# Shaping a nanobody against a helical face of a decarboxylase

The surface in question is a mostly helical patch of 2-oxo-4-hydroxy-4-carboxy-5-ureidoimidazoline decarboxylase from Pseudomonadota. An alanine-rich stretch lies beside a helix bearing several aspartates, and the binder, a 117-residue nanobody, spans both. All structures and outcomes here are computed, and none is an experimental measurement.

Target sequence: MDLPTLNGLDRAEFIDVLGGVFEHAPWVAEAAWTARPFASVDALHEAMLGAVRAAPEERQMALLRGHPELAGQEAQEGVLTAESTGEQNRLGFTRLSRDEFDLMQRINAAYREKFDMPCIVALRLHPTRQSVQAEMQRRLALTRDEEIDNNLDQVGHITRGRLDQILAG

Starting nanobody: EVQLVESGGGLVQPGGSLRLSCAASGGTSSTDVMGWFRQAPGKEREFVAAIGRGFSITAYADSVKGRFTISADNSKNTAYLQMNSLKPEDTAVYYCAKKRGWRFRDWGQGTLVTVSS

The two are predicted to dock like this:
Amino acid sequence: MDLPTLNGLDRAEFIDVLGGVFEHAPWVAEAAWTARPFASVDALHEAMLGAVRAAPEERQMALLRGHPELAGQEAQEGVLTAESTGEQNRLGFTRLSRDEFDLMQRINAAYREKFDMPCIVALRLHPTRQSVQAEMQRRLALTRDEEIDNNLDQVGHITRGRLDQILAG
Amino acid sequence: EVQLVESGGGLVQPGGSLRLSCAASGGTSSTDVMGWFRQAPGKEREFVAAIGRGFSITAYADSVKGRFTISADNSKNTAYLQMNSLKPEDTAVYYCAKKRGWRFRDWGQGTLVTVSS
Repeated sequence: MDLPTLNGLDRAEFIDVLGGVFEHAPWVAEAAWTARPFASVDALHEAMLGAVRAAPEERQMALLRGHPELAGQEAQEGVLTAESTGEQNRLGFTRLSRDEFDLMQRINAAYREKFDMPCIVALRLHPTRQSVQAEMQRRLALTRDEEIDNNLDQVGHITRGRLDQILAG
Repeated sequence: EVQLVESGGGLVQPGGSLRLSCAASGGTSSTDVMGWFRQAPGKEREFVAAIGRGFSITAYADSVKGRFTISADNSKNTAYLQMNSLKPEDTAVYYCAKKRGWRFRDWGQGTLVTVSS
């Protein structure tokens, strides 16, 4: 759909269209509703990000904890990770060696244990599987405060990609 | 480098109103988030309200919705908290805060609000 159509939706329709952009967090679309009409996709995304920025930390953490974990399990991860299936195939995550799969599982487990949230990575921004793995390993060594910020930045990239797809002509 | 100066606290009767102000200096982004927290004696600091000044997006704690209104004057780098229908439970030190990135990192010294008959 296009922006003029989106700007013409009523509140319930707007939330139906955009409520899933942030994983399990329709309240982001609800908050962005108040900033309409939107002059661009950039303005819409910034309004949604503004709602997340205005939220208290516990709400931001709930959003992060509800986000699907990057896992080595093939394409059977529920509807919430379906958009990333093509990205995982492009990067070879469906063809991991046994050693690489075990490494990914150890990184995910260590990250979740250290930070109590998934390690969120916007796969479309990475040219190779090794680039993703290197980012995850580097981030495992950072502080909790740094990783909350990093995960929220990654959610910003993921959600922008989802908006671009919804508003693709 | 950011300094936050609160004003407007004081003593008020139940049902009364107060307006808090928070002037920020050293900050430059119109998309910065400013907010208010409060801390009652013996309690943890709690979120009250926040505003994304670039887009006028607001958030409120459930306990203050409908009674408190946050607003901003971007030309003065100032956030306001209009507090109406005040209750004794609103008695607290109110802290202005400003986000850098995603989280509140800059804090004011606080202003005392006392609601009592």

Numbering runs sequentially along each chain rather than following an antibody scheme. Every change is made in the nanobody, and each candidate is built from and compared with the current lead, initially the starting design.

## Arg103→His and Arg105→His

What happens when two CDR3 arginines become histidines? Predicted affinity falls. Arg103 forms salt bridges with target Glu57 and Asp145, and Arg105 with target Asp149. The candidate cannot be placed reliably, but shorter, mostly neutral histidines are probably poor partners for these acids.

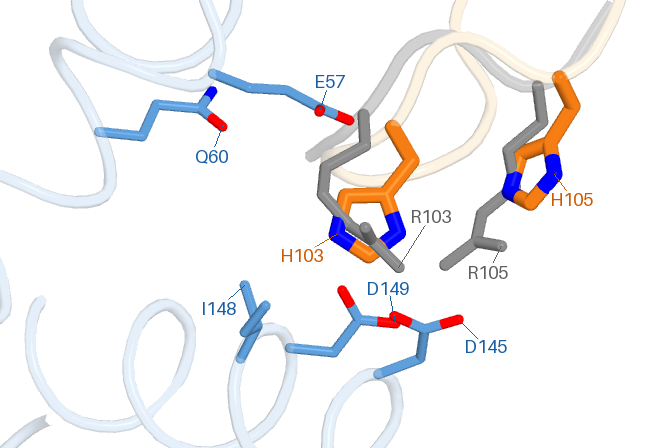
Arg103→His and Arg105→His near target Glu57, Asp145 and Asp149, with old side chains gray, new ones orange and target residues blue. Only one of the repeated predictions is pictured each time, with dashes for its possible hydrogen bonds; the text follows the consensus of the predictions, so the two can differ.

## Val33→Lys and Lys99→Gln

How does moving a positive charge from CDR3 to CDR1 fare? It is expected to reduce affinity. Val33 rests on target Arg53 and Ala54, while Lys99 hydrogen-bonds to the backbone of target Arg53 and Ala55. Lys33 might repel that arginine, though no dependable model emerges and either change could be responsible.

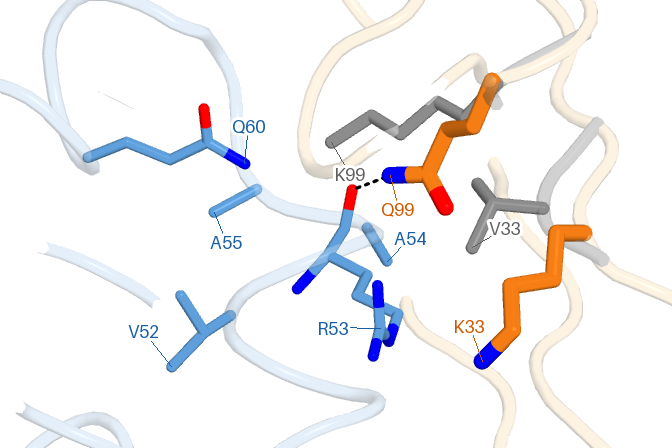
Val33→Lys and Lys99→Gln beside target Arg53, Ala54 and Ala55.

## Trp102→His

What does a smaller ring do at this CDR3 position? It is predicted to destabilize the complex. Trp102 lies against target Leu49, Val52, Arg53, Asp149 and Leu152, and hydrogen-bonds to Asp153. Histidine's placement is uncertain, but it presumably covers less of this partly hydrophobic surface.

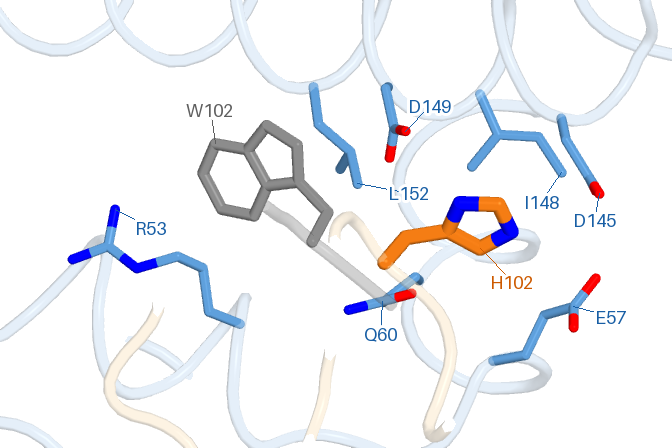
Trp102→His with target Arg53, Asp149 and Leu152.

## Lys99→Tyr

And an aromatic ring in place of the CDR3 lysine? Predicted affinity drops. Tyrosine may be too bulky for the space Lys99 occupies against target Arg53, although there is no trustworthy arrangement to check this against.

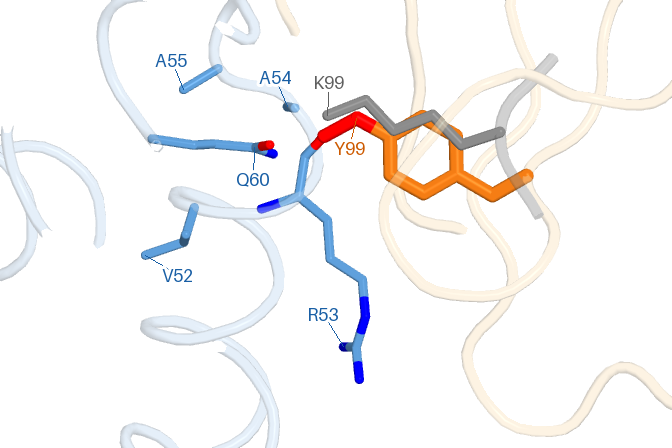
Lys99→Tyr near target Val52, Arg53 and Ala55.

## Phe55→Leu and Gly101→His

What follows from shrinking a CDR2 side chain while adding one in CDR3? The pair is expected to enhance affinity, and becomes the current lead. Leu55 touches target Ala47, where Phe55 touched Glu46. Gly101 only grazed target Arg53, whereas His101 meets target Asp149 and Asp153 and hydrogen-bonds to the latter. That bond is a plausible contributor, but neither change is tested alone.

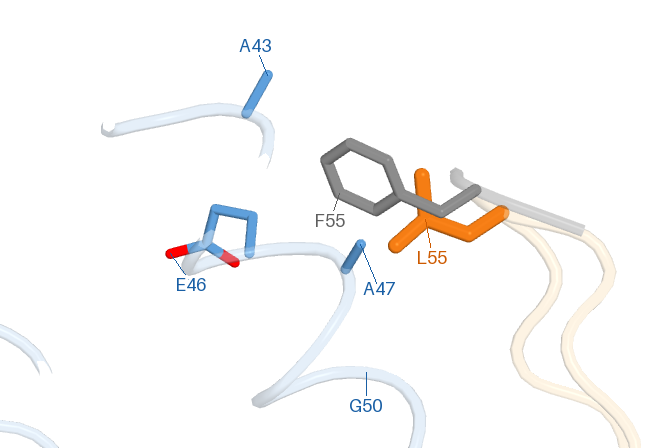
Phe55→Leu beside target Glu46 and Ala47.

## Gly52→Ala

What difference does one methyl group make in CDR2? Predicted affinity rises, and the change is kept. Gly52 hardly reached target Ala54, but Ala52 settles against target Gly50. Since glycine leaves a helix backbone exposed, the methyl probably fills a shallow gap there.

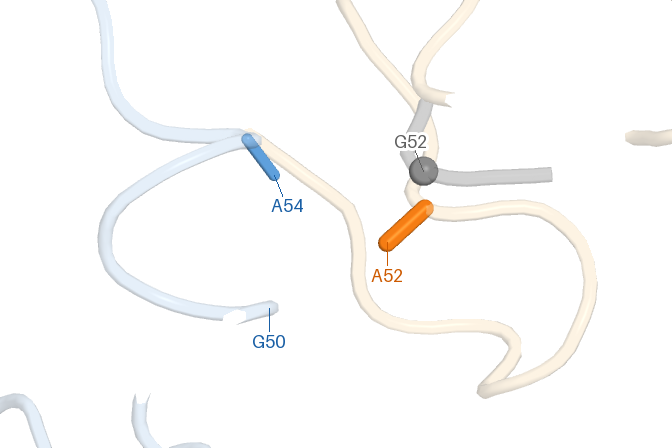
Gly52→Ala with target Gly50 and Ala54.

## Ala52→His and Trp102→Asp

How about a ring in CDR2 and an acid in CDR3? Predicted affinity falls sharply, and the binding geometry is unresolved. His52 may crowd target Gly50, while Asp102 would give up tryptophan's hydrophobic packing and bring negative charge close to target Asp153.

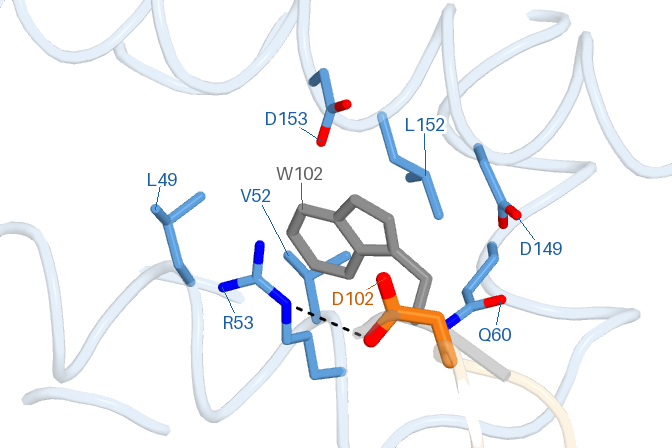
Trp102→Asp among target Leu49, Val52, Leu152 and Asp153.

## Thr31→Lys and Arg103→Asp

What if CDR1 gains a charge and a CDR3 charge is reversed? This is predicted to destabilize the complex severely. Thr31 only brushes target Glu46, whereas Arg103 pairs with target Glu57 and Asp145. Repulsion between Asp103 and those acids is a likely explanation, though the candidate has no reliable model.

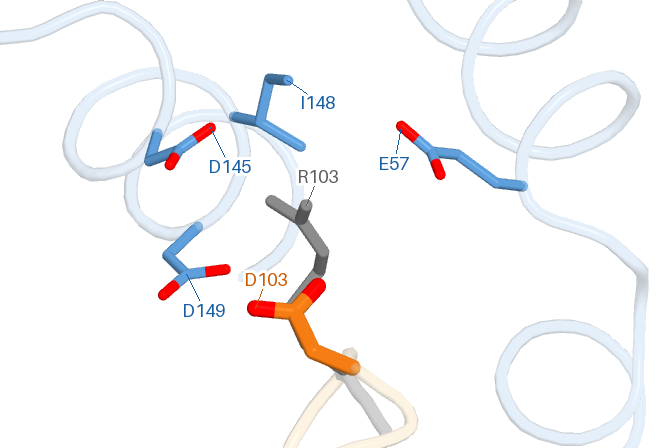
Arg103→Asp facing target Glu57 and Asp145.

## Leu55→Lys and Ile57→Val

How does CDR2 respond to a lysine and a shorter branched side chain? The changes are expected to reduce affinity greatly. Leu55 and Ile57 both rest on target Ala47. Lys55 scarcely reaches it or target Glu46, and Val57 retains only target Ala51, suggesting that the loop loses hydrophobic grip without gaining a salt bridge.

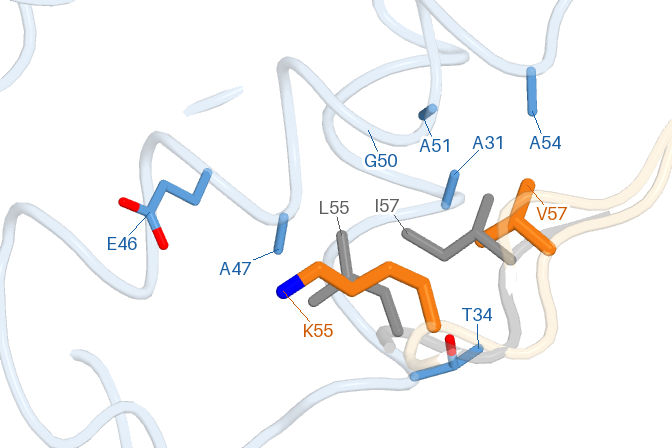
Leu55→Lys and Ile57→Val over target Glu46, Ala47 and Ala51.

## Ala52→Arg and Trp102→Leu

What comes of arginine in CDR2 with leucine in CDR3? Predicted affinity drops steeply, with no credible placement. Arg52 could be too long for alanine's spot on target Gly50. Leu102 stays hydrophobic, but lacks tryptophan's breadth and cannot supply its side-chain hydrogen bond to target Asp153.

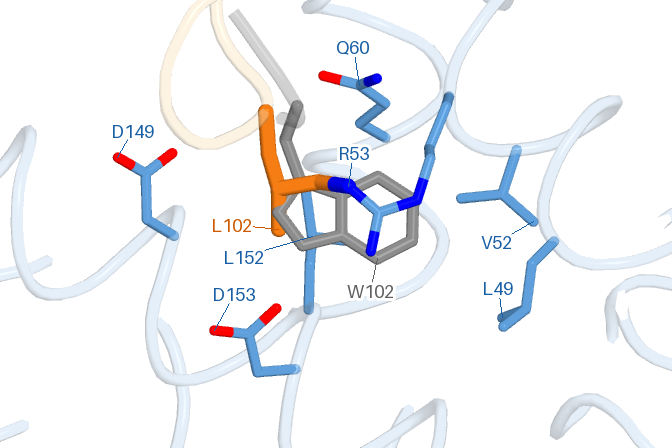
Trp102→Leu near target Leu49, Leu152 and Asp153.

## Val33→Tyr and Ala50→Glu

What happens when small CDR1 and CDR2 side chains both grow? The complex is predicted to be strongly destabilized. Tyr33 still contacts target Arg53 and Ala54, and Glu50 still meets target Ala54. Elsewhere, nanobody Phe47, Ala52 and Ile57 lose target Pro56, Gly50 and Ala47, respectively. Despite new contacts from Leu55 and His101, the extra bulk seems to unseat the nanobody.

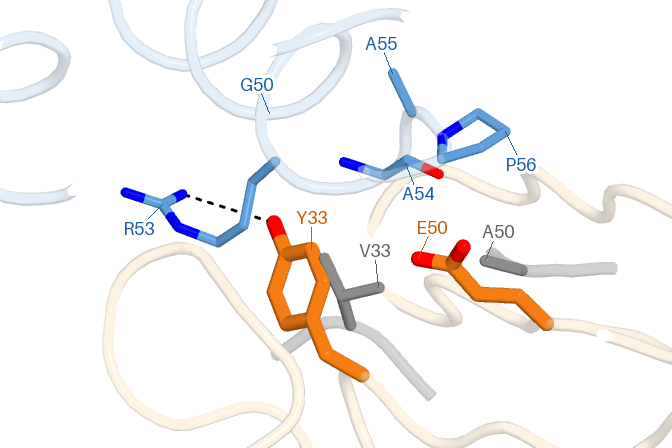
Val33→Tyr and Ala50→Glu around target Arg53, Ala54 and Pro56.

## Trp102→His and Arg105→His

How do histidines fare at these two CDR3 positions? They are expected to reduce affinity. His102 keeps the hydrogen bond to target Asp153 and contact with Leu152, but loses Leu49, Val52 and Arg53. His105 has no lasting partner, so the salt bridge to target Asp149 disappears. Preserving the hydrogen bond appears insufficient.

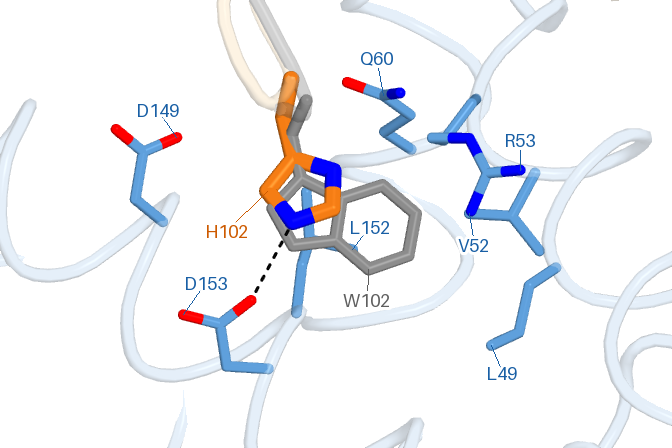
Trp102→His with target Leu49, Val52, Arg53 and Asp153.

## Ala52→Tyr and Arg103→Phe

What about an aromatic ring in both CDR2 and CDR3? Predicted affinity declines. Tyr52 extends beyond target Gly50 to Arg53 and a hydrogen bond with Glu46. Phe103 lies against target Asp145, Ile148 and Asp149, but arginine's salt bridges are gone, and Val33 and Trp102 lose target Ala54 and Leu49. The new contacts apparently do not repay these losses.

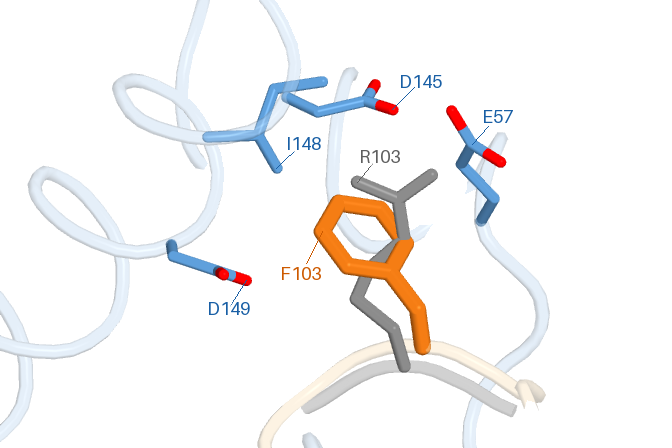
Arg103→Phe beside target Asp145, Ile148 and Asp149.

## Ala50→Gly and Ala59→Ser

What do two modest CDR2 changes accomplish? Predicted affinity is essentially unchanged, so the current lead stays. Gly50 nearly lets go of target Ala54, and Val33 loses it, while Ser59 meets it more closely than Ala59 did. The effects may cancel.

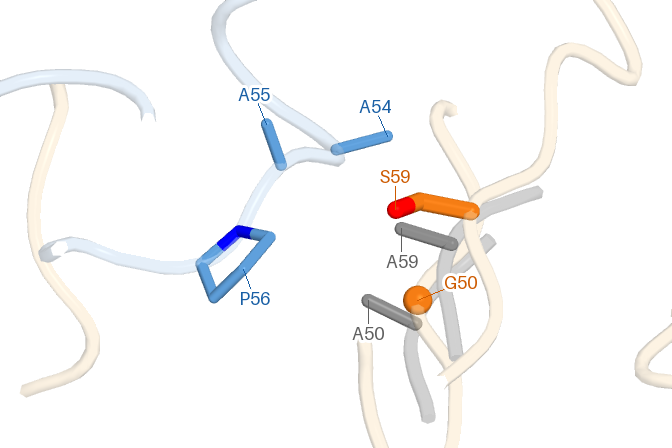
Ala50→Gly and Ala59→Ser near target Ala54, Ala55 and Pro56.

## Thr31→Arg and Leu55→Phe

What results from adding a CDR1 arginine and restoring the CDR2 phenylalanine? Together they are predicted to stabilize the complex, and both are carried forward. Phe55 covers target Ala35 and Glu46 as well as leucine's Ala47, and Ile57 picks up target Ala31. Arg31, like threonine, only skims target Glu46 in this model. Broader packing may explain the gain, but the two changes are not separated.

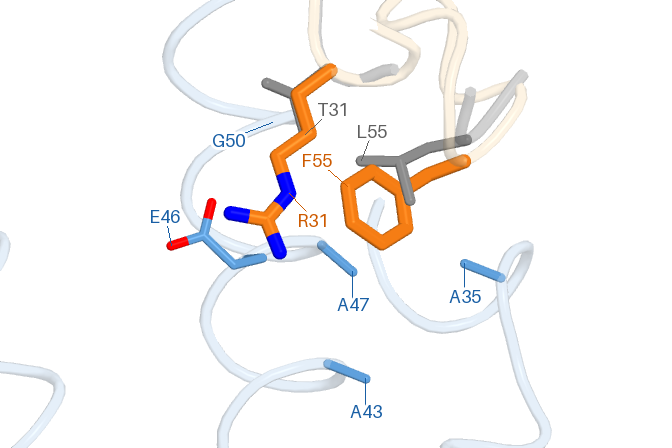
Thr31→Arg and Leu55→Phe with target Ala35, Glu46 and Ala47.

## Lys99→Val

What does a short, nonpolar side chain do at this CDR3 position? It is expected to enhance affinity greatly, giving a new current lead. Val99 stays against target Arg53 but gives up lysine's hydrogen bond to its backbone. His101 now bonds to Arg53 through its own backbone, and Trp102 packs against target Asp153. Arg103 loses target Glu57 but gains a bond to the backbone of Asp145.

Removing a positive charge beside the target arginine may help, yet neutral tyrosine lowered predicted affinity, as did glutamine paired with Lys33. Compact shape therefore probably matters too.

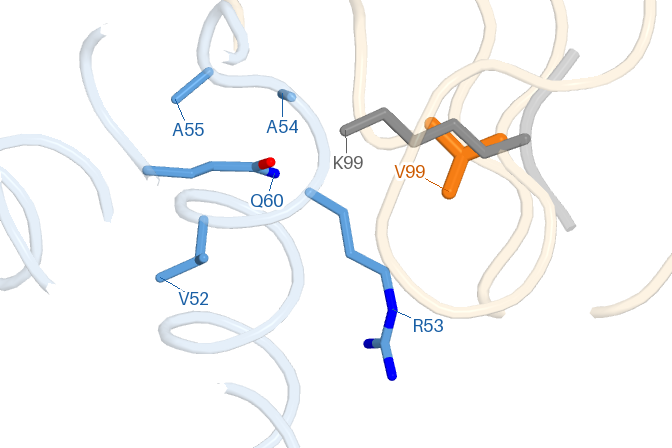
Lys99→Val beside target Val52, Arg53 and Ala54.

## Ile57→Val

What does trimming this CDR2 residue do on its own? Predicted affinity holds roughly steady, and isoleucine stays. Val57 keeps target Ala31 and Ala51 but loses Ala35 and Ala47, while Phe55 gains target Ala43 and Ala59 gains target Ala54. This points to Lys55 as the trouble in the earlier pairing, although the lead has changed since.

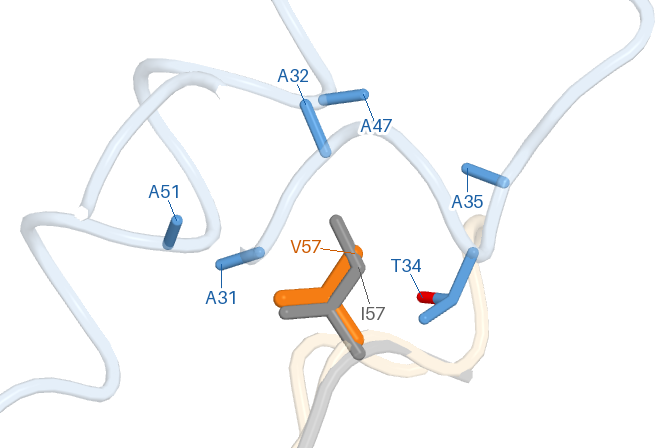
Ile57→Val over target Ala31, Ala35, Ala47 and Ala51.

## Arg105→Lys

How does one positive side chain substitute for another in CDR3? Predicted affinity barely moves, and the change is not adopted. Arg105 bridges target Asp145 and Asp149, whereas Lys105 pairs only with Asp145. Keeping the charge seems sufficient.

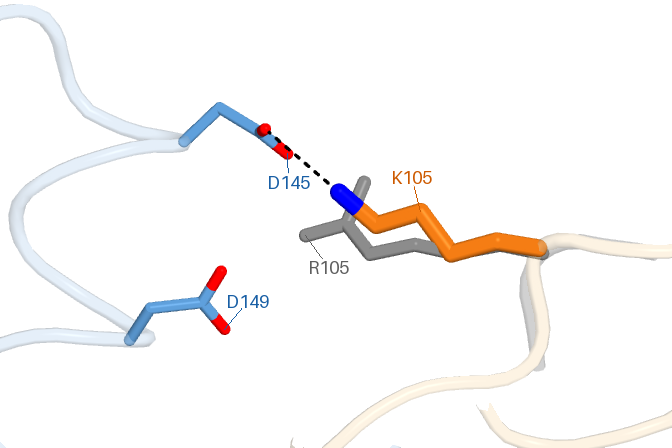
Arg105→Lys facing target Asp145 and Asp149.

## What the target asks of a binder

The best design is the Lys99→Val candidate, which also carries Thr31→Arg, Gly52→Ala and Gly101→His, with Phe55 back as it began. Its predicted affinity is far above the starting design's. Its interface is modelled with confidence, and in this final model Arg31 forms a salt bridge with target Glu46.

Final nanobody: EVQLVESGGGLVQPGGSLRLSCAASGGTSSRDVMGWFRQAPGKEREFVAAIARGFSITAYADSVKGRFTISADNSKNTAYLQMNSLKPEDTAVYYCAKVRHWRFRDWGQGTLVTVSS

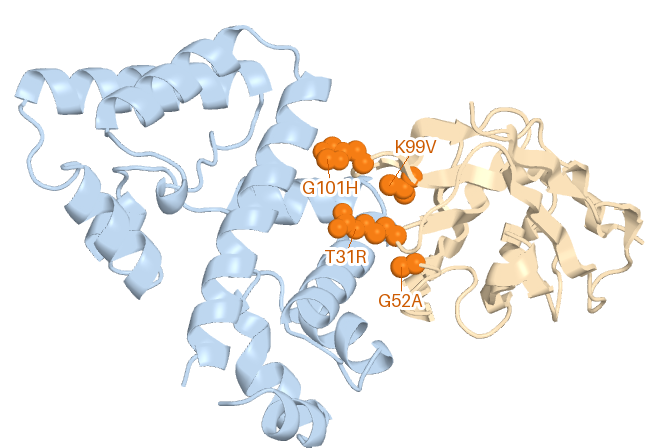
The final complex, with the target pale blue, the nanobody pale orange and side chains that differ from the start as orange spheres.

The predictions favor a CDR3 anchored by Trp102, whose broad ring covers target Leu49, Val52 and Leu152 while bonding to Asp153. Beside it, they favor compact, nonpolar Val99 against target Arg53, His101 toward target Asp153, and positive side chains at 103 and 105 facing target Asp145 and Asp149.

Over the alanine-rich stretch, they favor hydrophobic residues at nanobody positions 55 and 57, with small ones at 33, 50 and 52, where the target's Gly50 and Ala54 come close.

They disfavor replacing Trp102 or putting tyrosine at 99. On the less certain evidence of paired changes, they also disfavor removing the positive charges at 103 and 105, placing lysine at 55, and adding bulk at 33, 50 or 52.